User: The target is a nephrocystin-3-like protein from Ptychodera flava, possibly just one domain of it: MACMLCCFDQKTEDNVGSAAAEQVPAASSQRQISGNKLVQVKAESERLMLDKNYYDAIAKLEERLKLEREIHGKSTQHEDIAVTLGHLGEMYFRLENYGKAQLFLIESLDMWKRLHPDYTEYVDERLASMLTILGNVWEKQKDFEKAVKYHEEALKMKKAIEAGVATNDGRAPYLSTPGPAGSSS

The starting design is a 64-residue minibinder: MKTLSEVIDEAIEIAKGDKDEAKEFLKEQAEKDPELKQIFNRAAELFDNDDDDDALLWLRSFLR

The predicted pose of the binder on its target:
Amino acid sequence: MACMLCCFDQKTEDNVGSAAAEQVPAASSQRQISGNKLVQVKAESERLMLDKNYYDAIAKLEERLKLEREIHGKSTQHEDIAVTLGHLGEMYFRLENYGKAQLFLIESLDMWKRLHPDYTEYVDERLASMLTILGNVWEKQKDFEKAVKYHEEALKMKKAIEAGVATNDGRAPYLSTPGPAGSSS
Amino acid sequence: MKTLSEVIDEAIEIAKGDKDEAKEFLKEQAEKDPELKQIFNRAAELFDNDDDDDALLWLRSFLR
């Protein structure tokens, strides 16, 4: 008679059952919830940057970065993470915190280089914008040699993007490419 | 001595009328400011090569 009541007491472990039910969503379900949250956080971070709410943008970008690292893996190199780091650097640049701006921009650049071993041949509008901001950080720190270096890299990349678009859409005649008289040095 | 922003704004305004005048203005400013010389000479070079849109993009990138 006493043994039947011990079996029912296993159901009274509500703390374990409740916690297990709430804590047992499949790993794919938790990733889906994190992915859906990232979409919202990403959109809000972009709105805050556009509104020039730099402090609030930084807070939201840090949340965005955390979610991206959870989704892709904390040690994983990923273009989305590199982009978010670049935005953090830009926000600190706008706040005139050039030390933190440099830290985030260099981390972003290092990630782009690891993702693309042919970095000098790689083109991306977001990378070109980040290189411009990094050049501006060096200009504000009066390192004009580094400022020129990164602005040159950004300009070269922007020109390659424009040339690639024109070439890919079919070749248009160039009215501005006839041999200019200025070539006589 | 003019600031970087002042030189850029003036050069862009001059270039609306005459890119050769903007180029000469930038070269003059480069002689006056050795720290900023590379920035101004690069813009002047872009104007000289008829890369006016690139010259303006280069100059504006330093304005934020």
């Amino acid at each position: 008679m006493a043994c039947m009541l011990c079996c029912f007491d296993q159901k009274t472990e509500d703390n374990v059952g409740s916690a297990a039910a709430e804590q047992v969503p499949a790993a794919s379900s938790q990733r889906q919830i994190s992915g859906n949250k990232l979409v919202q956080v990403k959109a809000e971070s972009e709105r805050l940057m556009l509104d020039k709410n730099y402090y609030d943008a930084i807070a939201k970008l840090e949340e965005r970065l955390k979610l991206e690292r959870e989704i892709h893996g904390k040690s994983t190199q990923h273009e989305d993470i590199a982009v978010t780091l670049g935005h953090l650097g830009e926000m600190y640049f706008r706040l005139e915190n050039y030390g933190k701006a440099q830290l985030f921009l260099i981390e972003s650049l290092d990630m782009w280089k690891r993702l693309h071993p042919d970095y000098t041949e790689y083109v991306d509008e977001r990378l070109a914008s980040m290189l411009t901001i990094l050049g501006n950080v060096w200009e504000k720190q009066k390192d004009f040699e580094k400022a020129v270096k990164y602005h040159e890299e950004a300009l070269k990349m922007k020109k390659a993007i424009e040339a690639g678009v024109a070439t890919n859409d079919g070749r248009a005649p160039y009215l501005s490419t006839p041999g200019p008289a200025g070539s006589s040095s | 001595m003019k600031t970087l922003s002042e030189v850029i704004d003036e050069a862009i305004e001059i270039a609306k009328g005459d890119k050769d005048e903007a180029k000469e203005f930038l070269k003059e400013q480069a002689e006056k400011d050795p720290e900023l010389k590379q920035i101004f000479n690069r813009a002047a070079e872009l104007f000289d090569n008829d890369d006016d849109d690139d010259a303006l993009l280069w100059l504006r990138s330093f304005l934020r």

How does it sit on the target?

Advisor: All structures and outcomes here are computed, with each effect reflecting how a model rates the predicted interface, and none is measured.

The binder lies against a mostly helical surface. In its fourth helix, W58 rests against the target's V148, H151 and E152, F62 against H151, and L57 against L155 and K158. Binder S61 hydrogen bonds to target H151 and, through a backbone contact, to N136. Binder D54 forms a salt bridge with target K159 but also sits near the like-charged E162.

In the binder's third helix, E35 and L36 touch target F144, and R42 pairs with target E152. Binder L4, in the first helix, meets target E139, while the terminal R64 lies against target F93, close to the positive K140.

User: What happens with E35→F and R42→K together?

Advisor: Predicted affinity decreases sharply. The binder gives up the glutamate beside target F144 and the arginine paired with E152, and the model cannot place this candidate reliably. Lysine keeps the charge but lacks arginine's broad hydrogen-bonding group, while phenylalanine adds bulk. Either could be responsible.

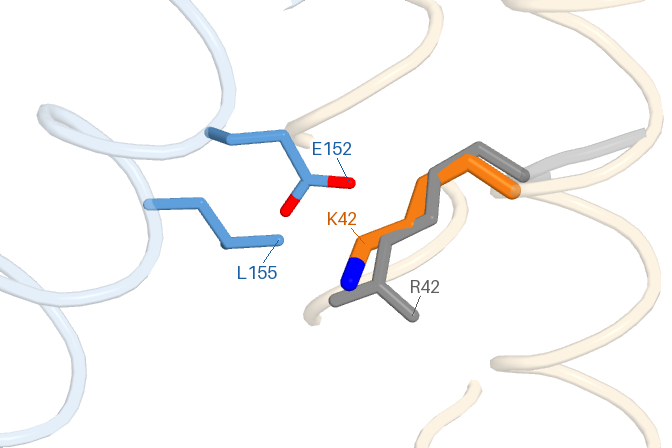
R42→K near target E152 and L155, with the candidate overlaid on the earlier pose; the old side chain is gray, the new one orange and target residues blue. These views use one predicted model apiece and draw its polar contacts as dashes; the discussion ignores those that don't recur across predictions.

User: And W58→F?

Advisor: It is predicted to be harmful. Tryptophan spans target V148, H151 and E152, and with phenylalanine the pose becomes uncertain. The smaller ring probably covers too little of this patch.

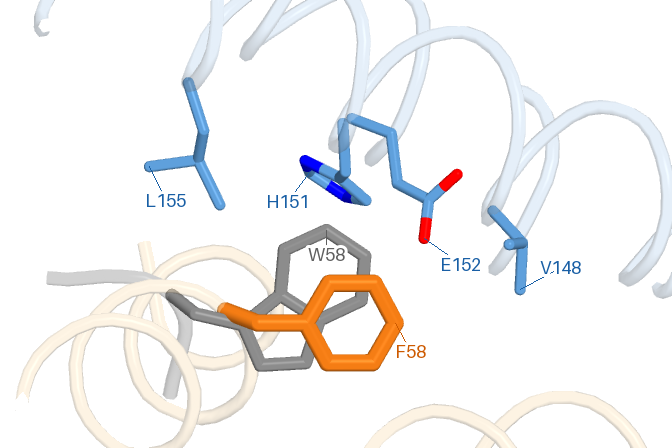
W58→F with target V148, H151, E152 and L155.

User: What about L46→F, in the third helix?

Advisor: Predicted affinity is much lower. Leucine only grazes target L155, and the candidate has no dependable pose. A rigid ring may crowd the interface or disturb the binder's own packing.

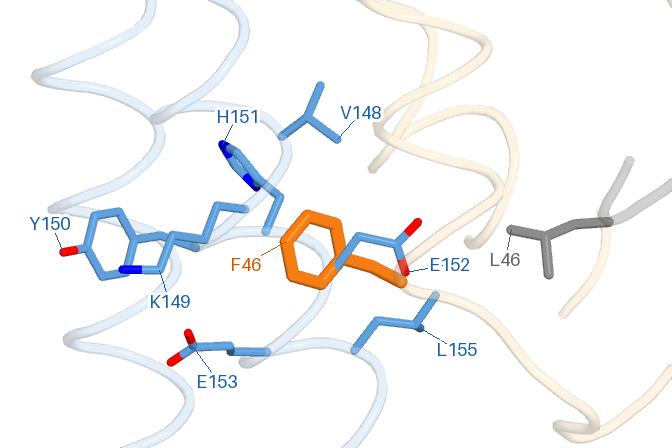
L46→F near target H151, E152 and L155, with the candidate overlaid on the earlier pose.

User: How do D50→G and L57→I fare as a pair?

Advisor: They are predicted to be very harmful, leaving the binding arrangement unresolved. Binder D50 is a loop residue with no lasting target contact, whereas L57 lies against target L155 and K158. Glycine could loosen the loop, and isoleucine, branched close to the backbone, could fit the helix less well. Their effects cannot be separated.

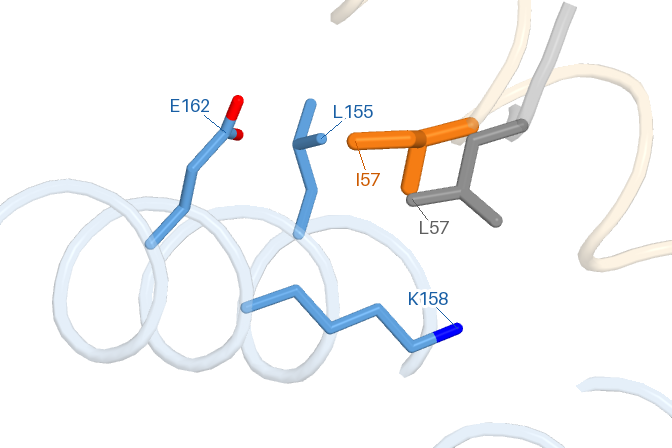
L57→I with target L155, K158 and E162.

User: What does L36→Y do?

Advisor: Predicted affinity decreases greatly. Leucine makes a nonpolar contact with target F144, and the tyrosine version finds no clear placement. A larger side chain with a polar tip may not fit there.

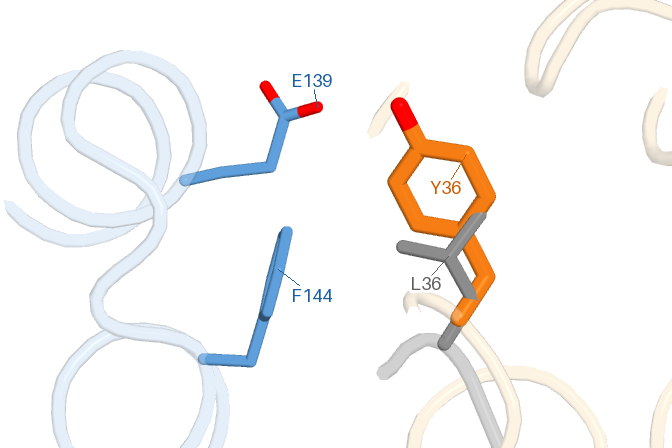
L36→Y with target E139 and F144.

User: And F62→Y?

Advisor: Predicted affinity is lower. Phenylalanine sits against target H151, and adding a hydroxyl leaves the model unsure of the pose. That polar group may end up without a good hydrogen-bond partner.

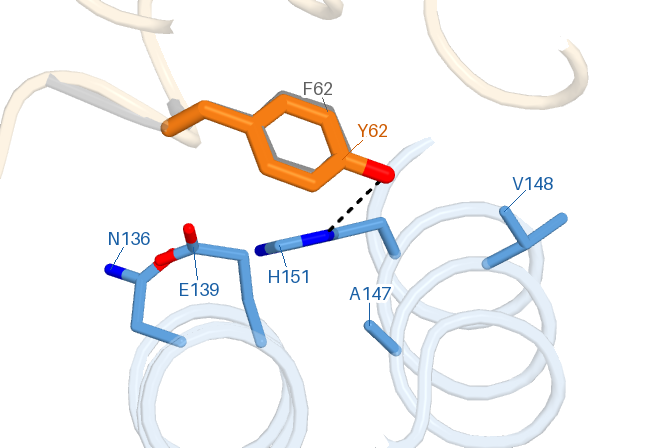
F62→Y with target N136, E139, A147, V148 and H151.

User: What about S5→K, in the first helix?

Advisor: Predicted affinity increases greatly, and this candidate becomes the baseline. Neither serine nor lysine holds a steady contact with the target. Elsewhere, binder D54 is no longer close to target E162, which may ease repulsion. Lysine also favors helices and offsets some of the binder's negative charge, so an indirect effect is plausible.

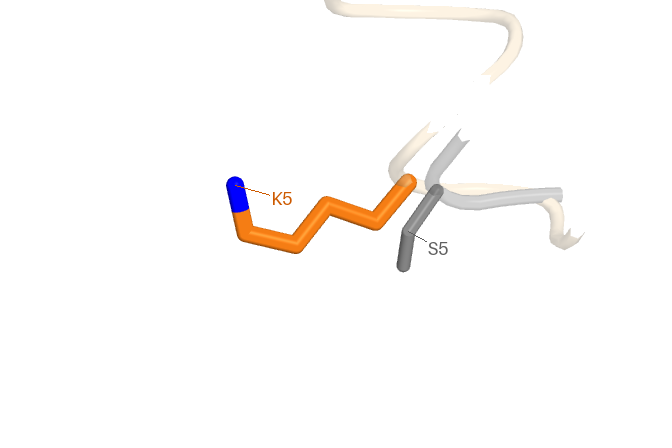
S5→K, with no target residue near enough to be drawn.

User: With K5 in place, how do I39→L and F62→Y do together?

Advisor: Predicted affinity is far lower, and no reliable pose emerges. In the baseline, I39 brushes target F144 and V148, and F62 meets H151. Tyrosine alone is already predicted to be harmful in the starting design, so the share belonging to I39→L is unknown.

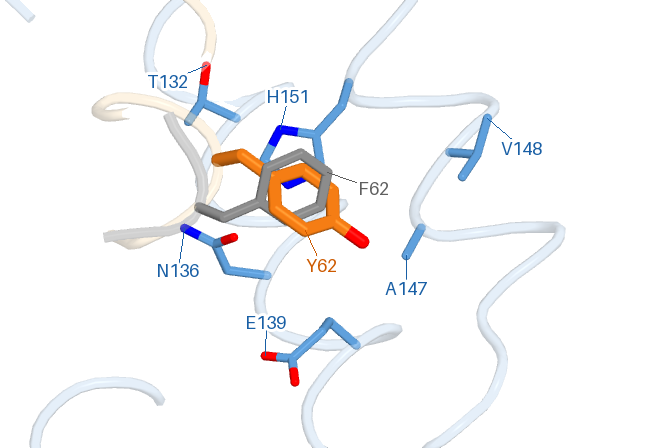
F62→Y near target N136, E139 and H151, with the candidate overlaid on the earlier pose.

User: What is the effect of D52→V?

Advisor: It is predicted to be strongly harmful. Binder D52 has no regular target contact, yet the candidate cannot be positioned with confidence, so contacts do not explain this. Aspartate often stabilizes the beginning of a helix, and valine may unsettle the fourth helix here.

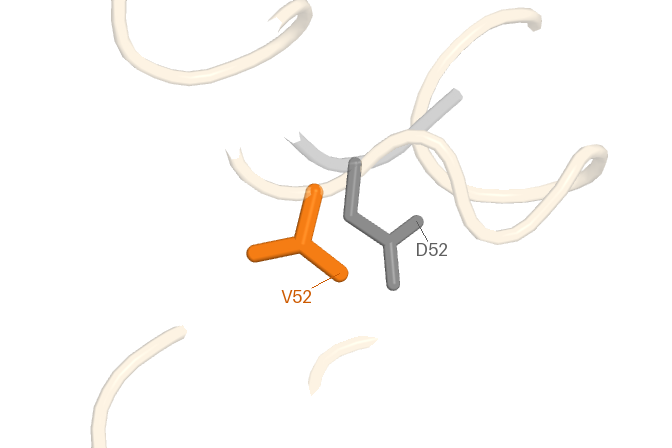
D52→V, with no target residue near enough to be drawn.

User: And E24→A, in the second helix?

Advisor: It is predicted to be helpful and joins K5 in the baseline. Neither residue engages the target, so the interface offers no direct explanation. Alanine's preference for helices, or one less negative charge on an acidic binder, might contribute.

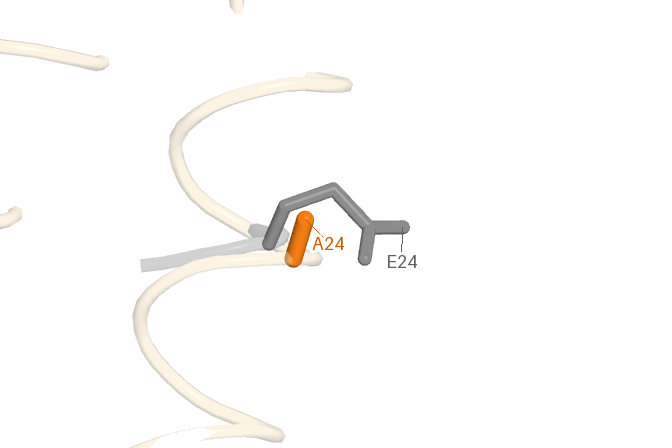
E24→A, with no target residue near enough to be drawn.

User: What does L46→I do?

Advisor: Predicted affinity decreases. The light touch on target L155 disappears, although binder W58 now reaches L155, R42 meets V148, and E35 gains a salt bridge with K142. Extra contacts evidently need not raise predicted affinity. With both phenylalanine and isoleucine doing worse, leucine's particular shape seems to matter.

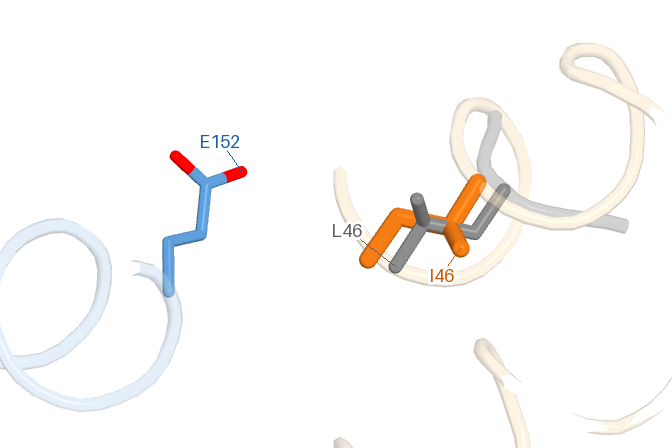
L46→I near target E152, with the old binder overlaid on the new pose.

User: How about Q38→A with F62→W?

Advisor: The pair is predicted to be very harmful. Binder Q38 skims target E145 and V148, while alanine keeps only the faint V148 contact. W62 retains H151 and extends to E139, A147 and V148, and binder E35 pairs with target K142. These mostly added contacts do not account for the drop, and neither substitution can be singled out.

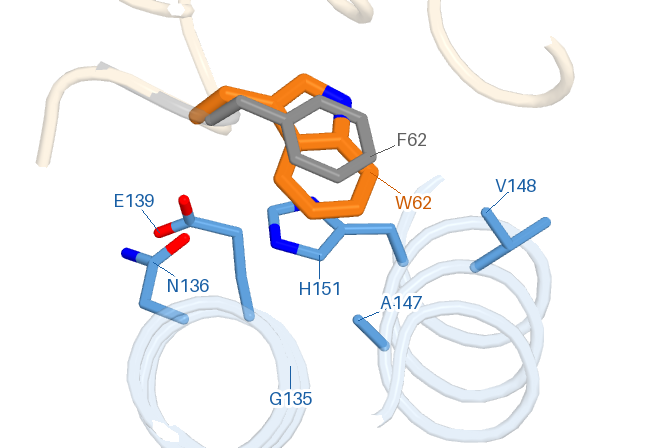
F62→W with target E139, A147, V148 and H151.

User: What happens with S61→G and R64→Q?

Advisor: Predicted affinity is higher, and both substitutions enter the baseline. Glycine loses serine's hydrogen bond to target H151 but keeps the backbone bond to N136. Binder R64, which by this stage lies against target T132, is near the like-charged R94. Glutamine keeps the T132 contact, removes that charge and gains a backbone hydrogen bond with N136. Binder E35 also forms a salt bridge with target K142. Relief of repulsion is a reasonable inference, though the credit belongs to the pair.

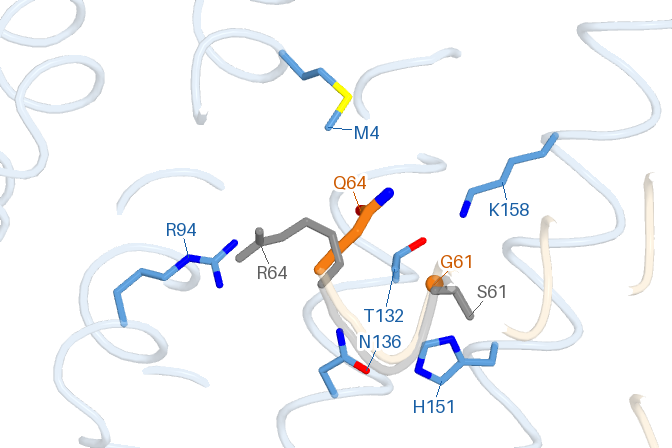
S61→G and R64→Q with target R94, T132, N136 and H151.

User: And E35→D?

Advisor: It is predicted to be harmless, with no real gain, so the baseline stands. The shorter aspartate still touches target F144 but loses the salt bridge to K142, suggesting that this bridge contributes little.

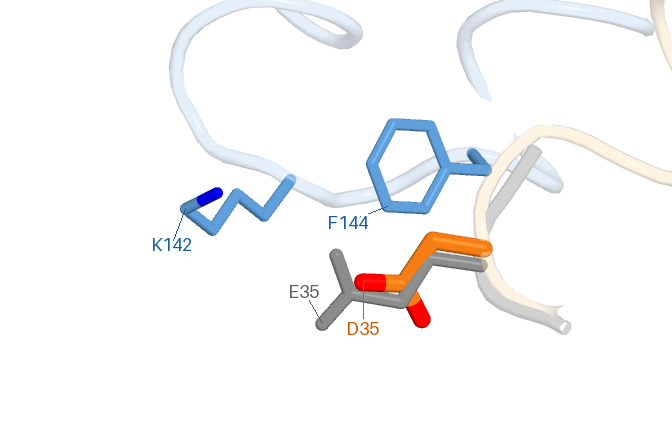
E35→D with target K142 and F144.

User: What about L4→Y?

Advisor: Predicted affinity decreases steeply. Leucine rests against target E139, and with tyrosine the model settles on no convincing pose. The ring may be too bulky for this contact or for the neighboring binder helices.

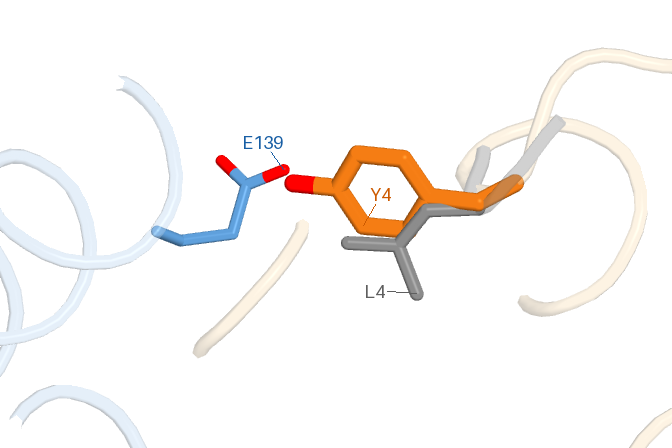
L4→Y with target E139.

User: How does E35→Q compare?

Advisor: Predicted affinity is about the same, and glutamate stays. Neutral glutamine keeps the contact with target F144 without the K142 salt bridge. Together with the aspartate result, this suggests that the position does not depend on that charge pairing.

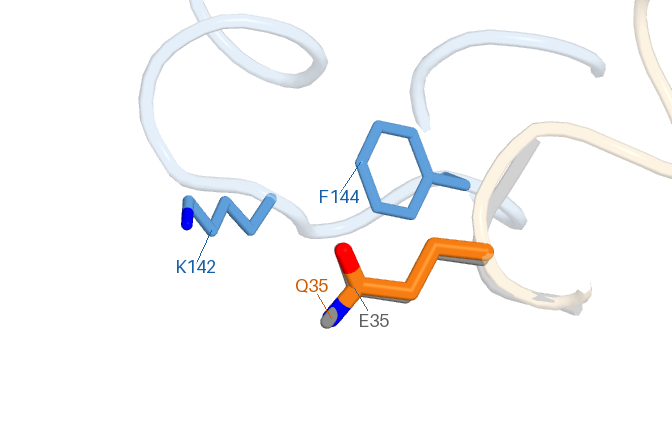
E35→Q with target K142 and F144.

User: What does D51→E do?

Advisor: Predicted affinity is essentially unchanged, so it is not carried forward. The binder's loop aspartate has no stable target partner, while the longer glutamate reaches K159. An exposed salt bridge may barely repay the cost of displacing water, and binder D54 already pairs with that lysine.

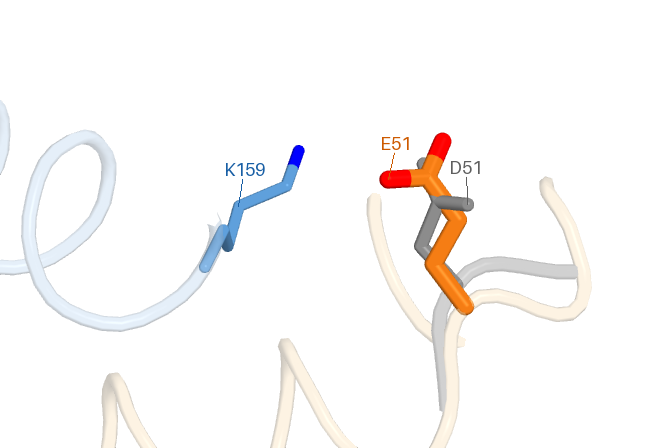
D51→E with target K159.

User: And F62→W by itself?

Advisor: It is predicted to be harmless but no improvement, so F62 remains. Tryptophan again adds target E139, A147 and V148 to the H151 contact. Binder W58 gains L155, while E35 loses its bridge to K142. There seems to be room for a larger ring. This casts suspicion on Q38→A in the earlier pair, but the baseline has since changed at nearby positions 61 and 64, so the comparison is inconclusive.

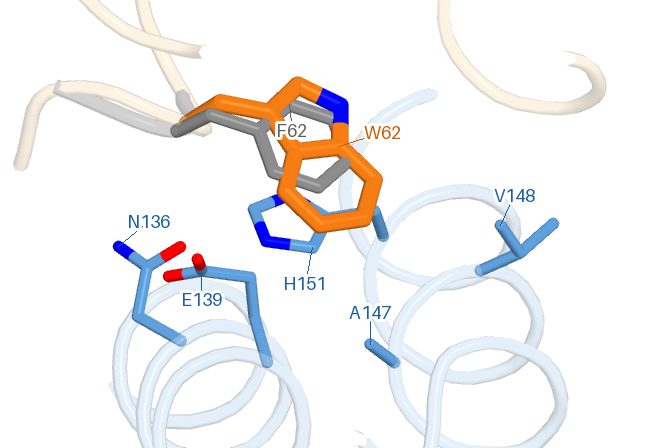
F62→W with target N136, E139, A147, V148 and H151.

User: Which design comes out best overall?

Advisor: It carries S5→K, E24→A, S61→G and R64→Q, with a confidently modelled interface and much higher predicted affinity than the start. Its sequence is: MKTLKEVIDEAIEIAKGDKDEAKAFLKEQAEKDPELKQIFNRAAELFDNDDDDDALLWLRGFLQ

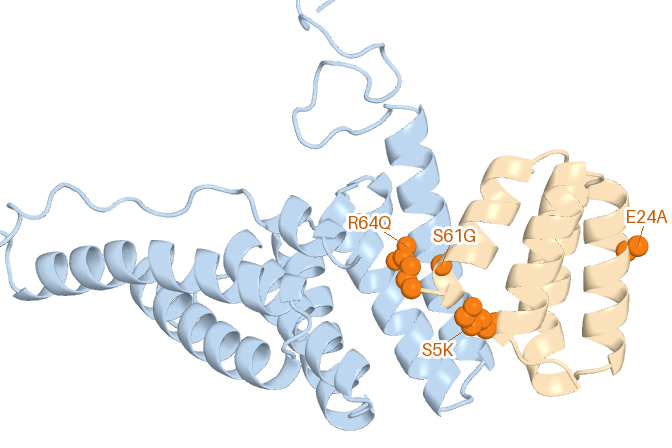
The final complex, with the target pale blue, the binder pale orange and side chains that differ from the start shown as orange spheres.

User: So what does this target want from a binder?

Advisor: The predictions favor an aromatic center over target V148, H151 and E152, with tryptophan at binder position 58 and phenylalanine at 62, where tryptophan is also tolerated in the best design. Around it they favor leucines, with binder L4 against target E139, L36 against F144, and L46 near L155. Binder L57, against L155 and K158, and the salt bridges from R42 to target E152 and D54 to K159 persist, though none is tested alone.

At the edges, binder position 35 accepts glutamate, aspartate or glutamine beside target F144. G61 with a neutral Q64 suits the area around target R94, T132 and N136. Away from the interface, the predictions favor K5, A24 and keeping D52.

They argue against aromatic rings at binder positions 4, 36 and 46, isoleucine at 46, a smaller ring at 58 and tyrosine at 62. Like charges facing each other are probably best avoided too, while an extra peripheral salt bridge brings little predicted benefit.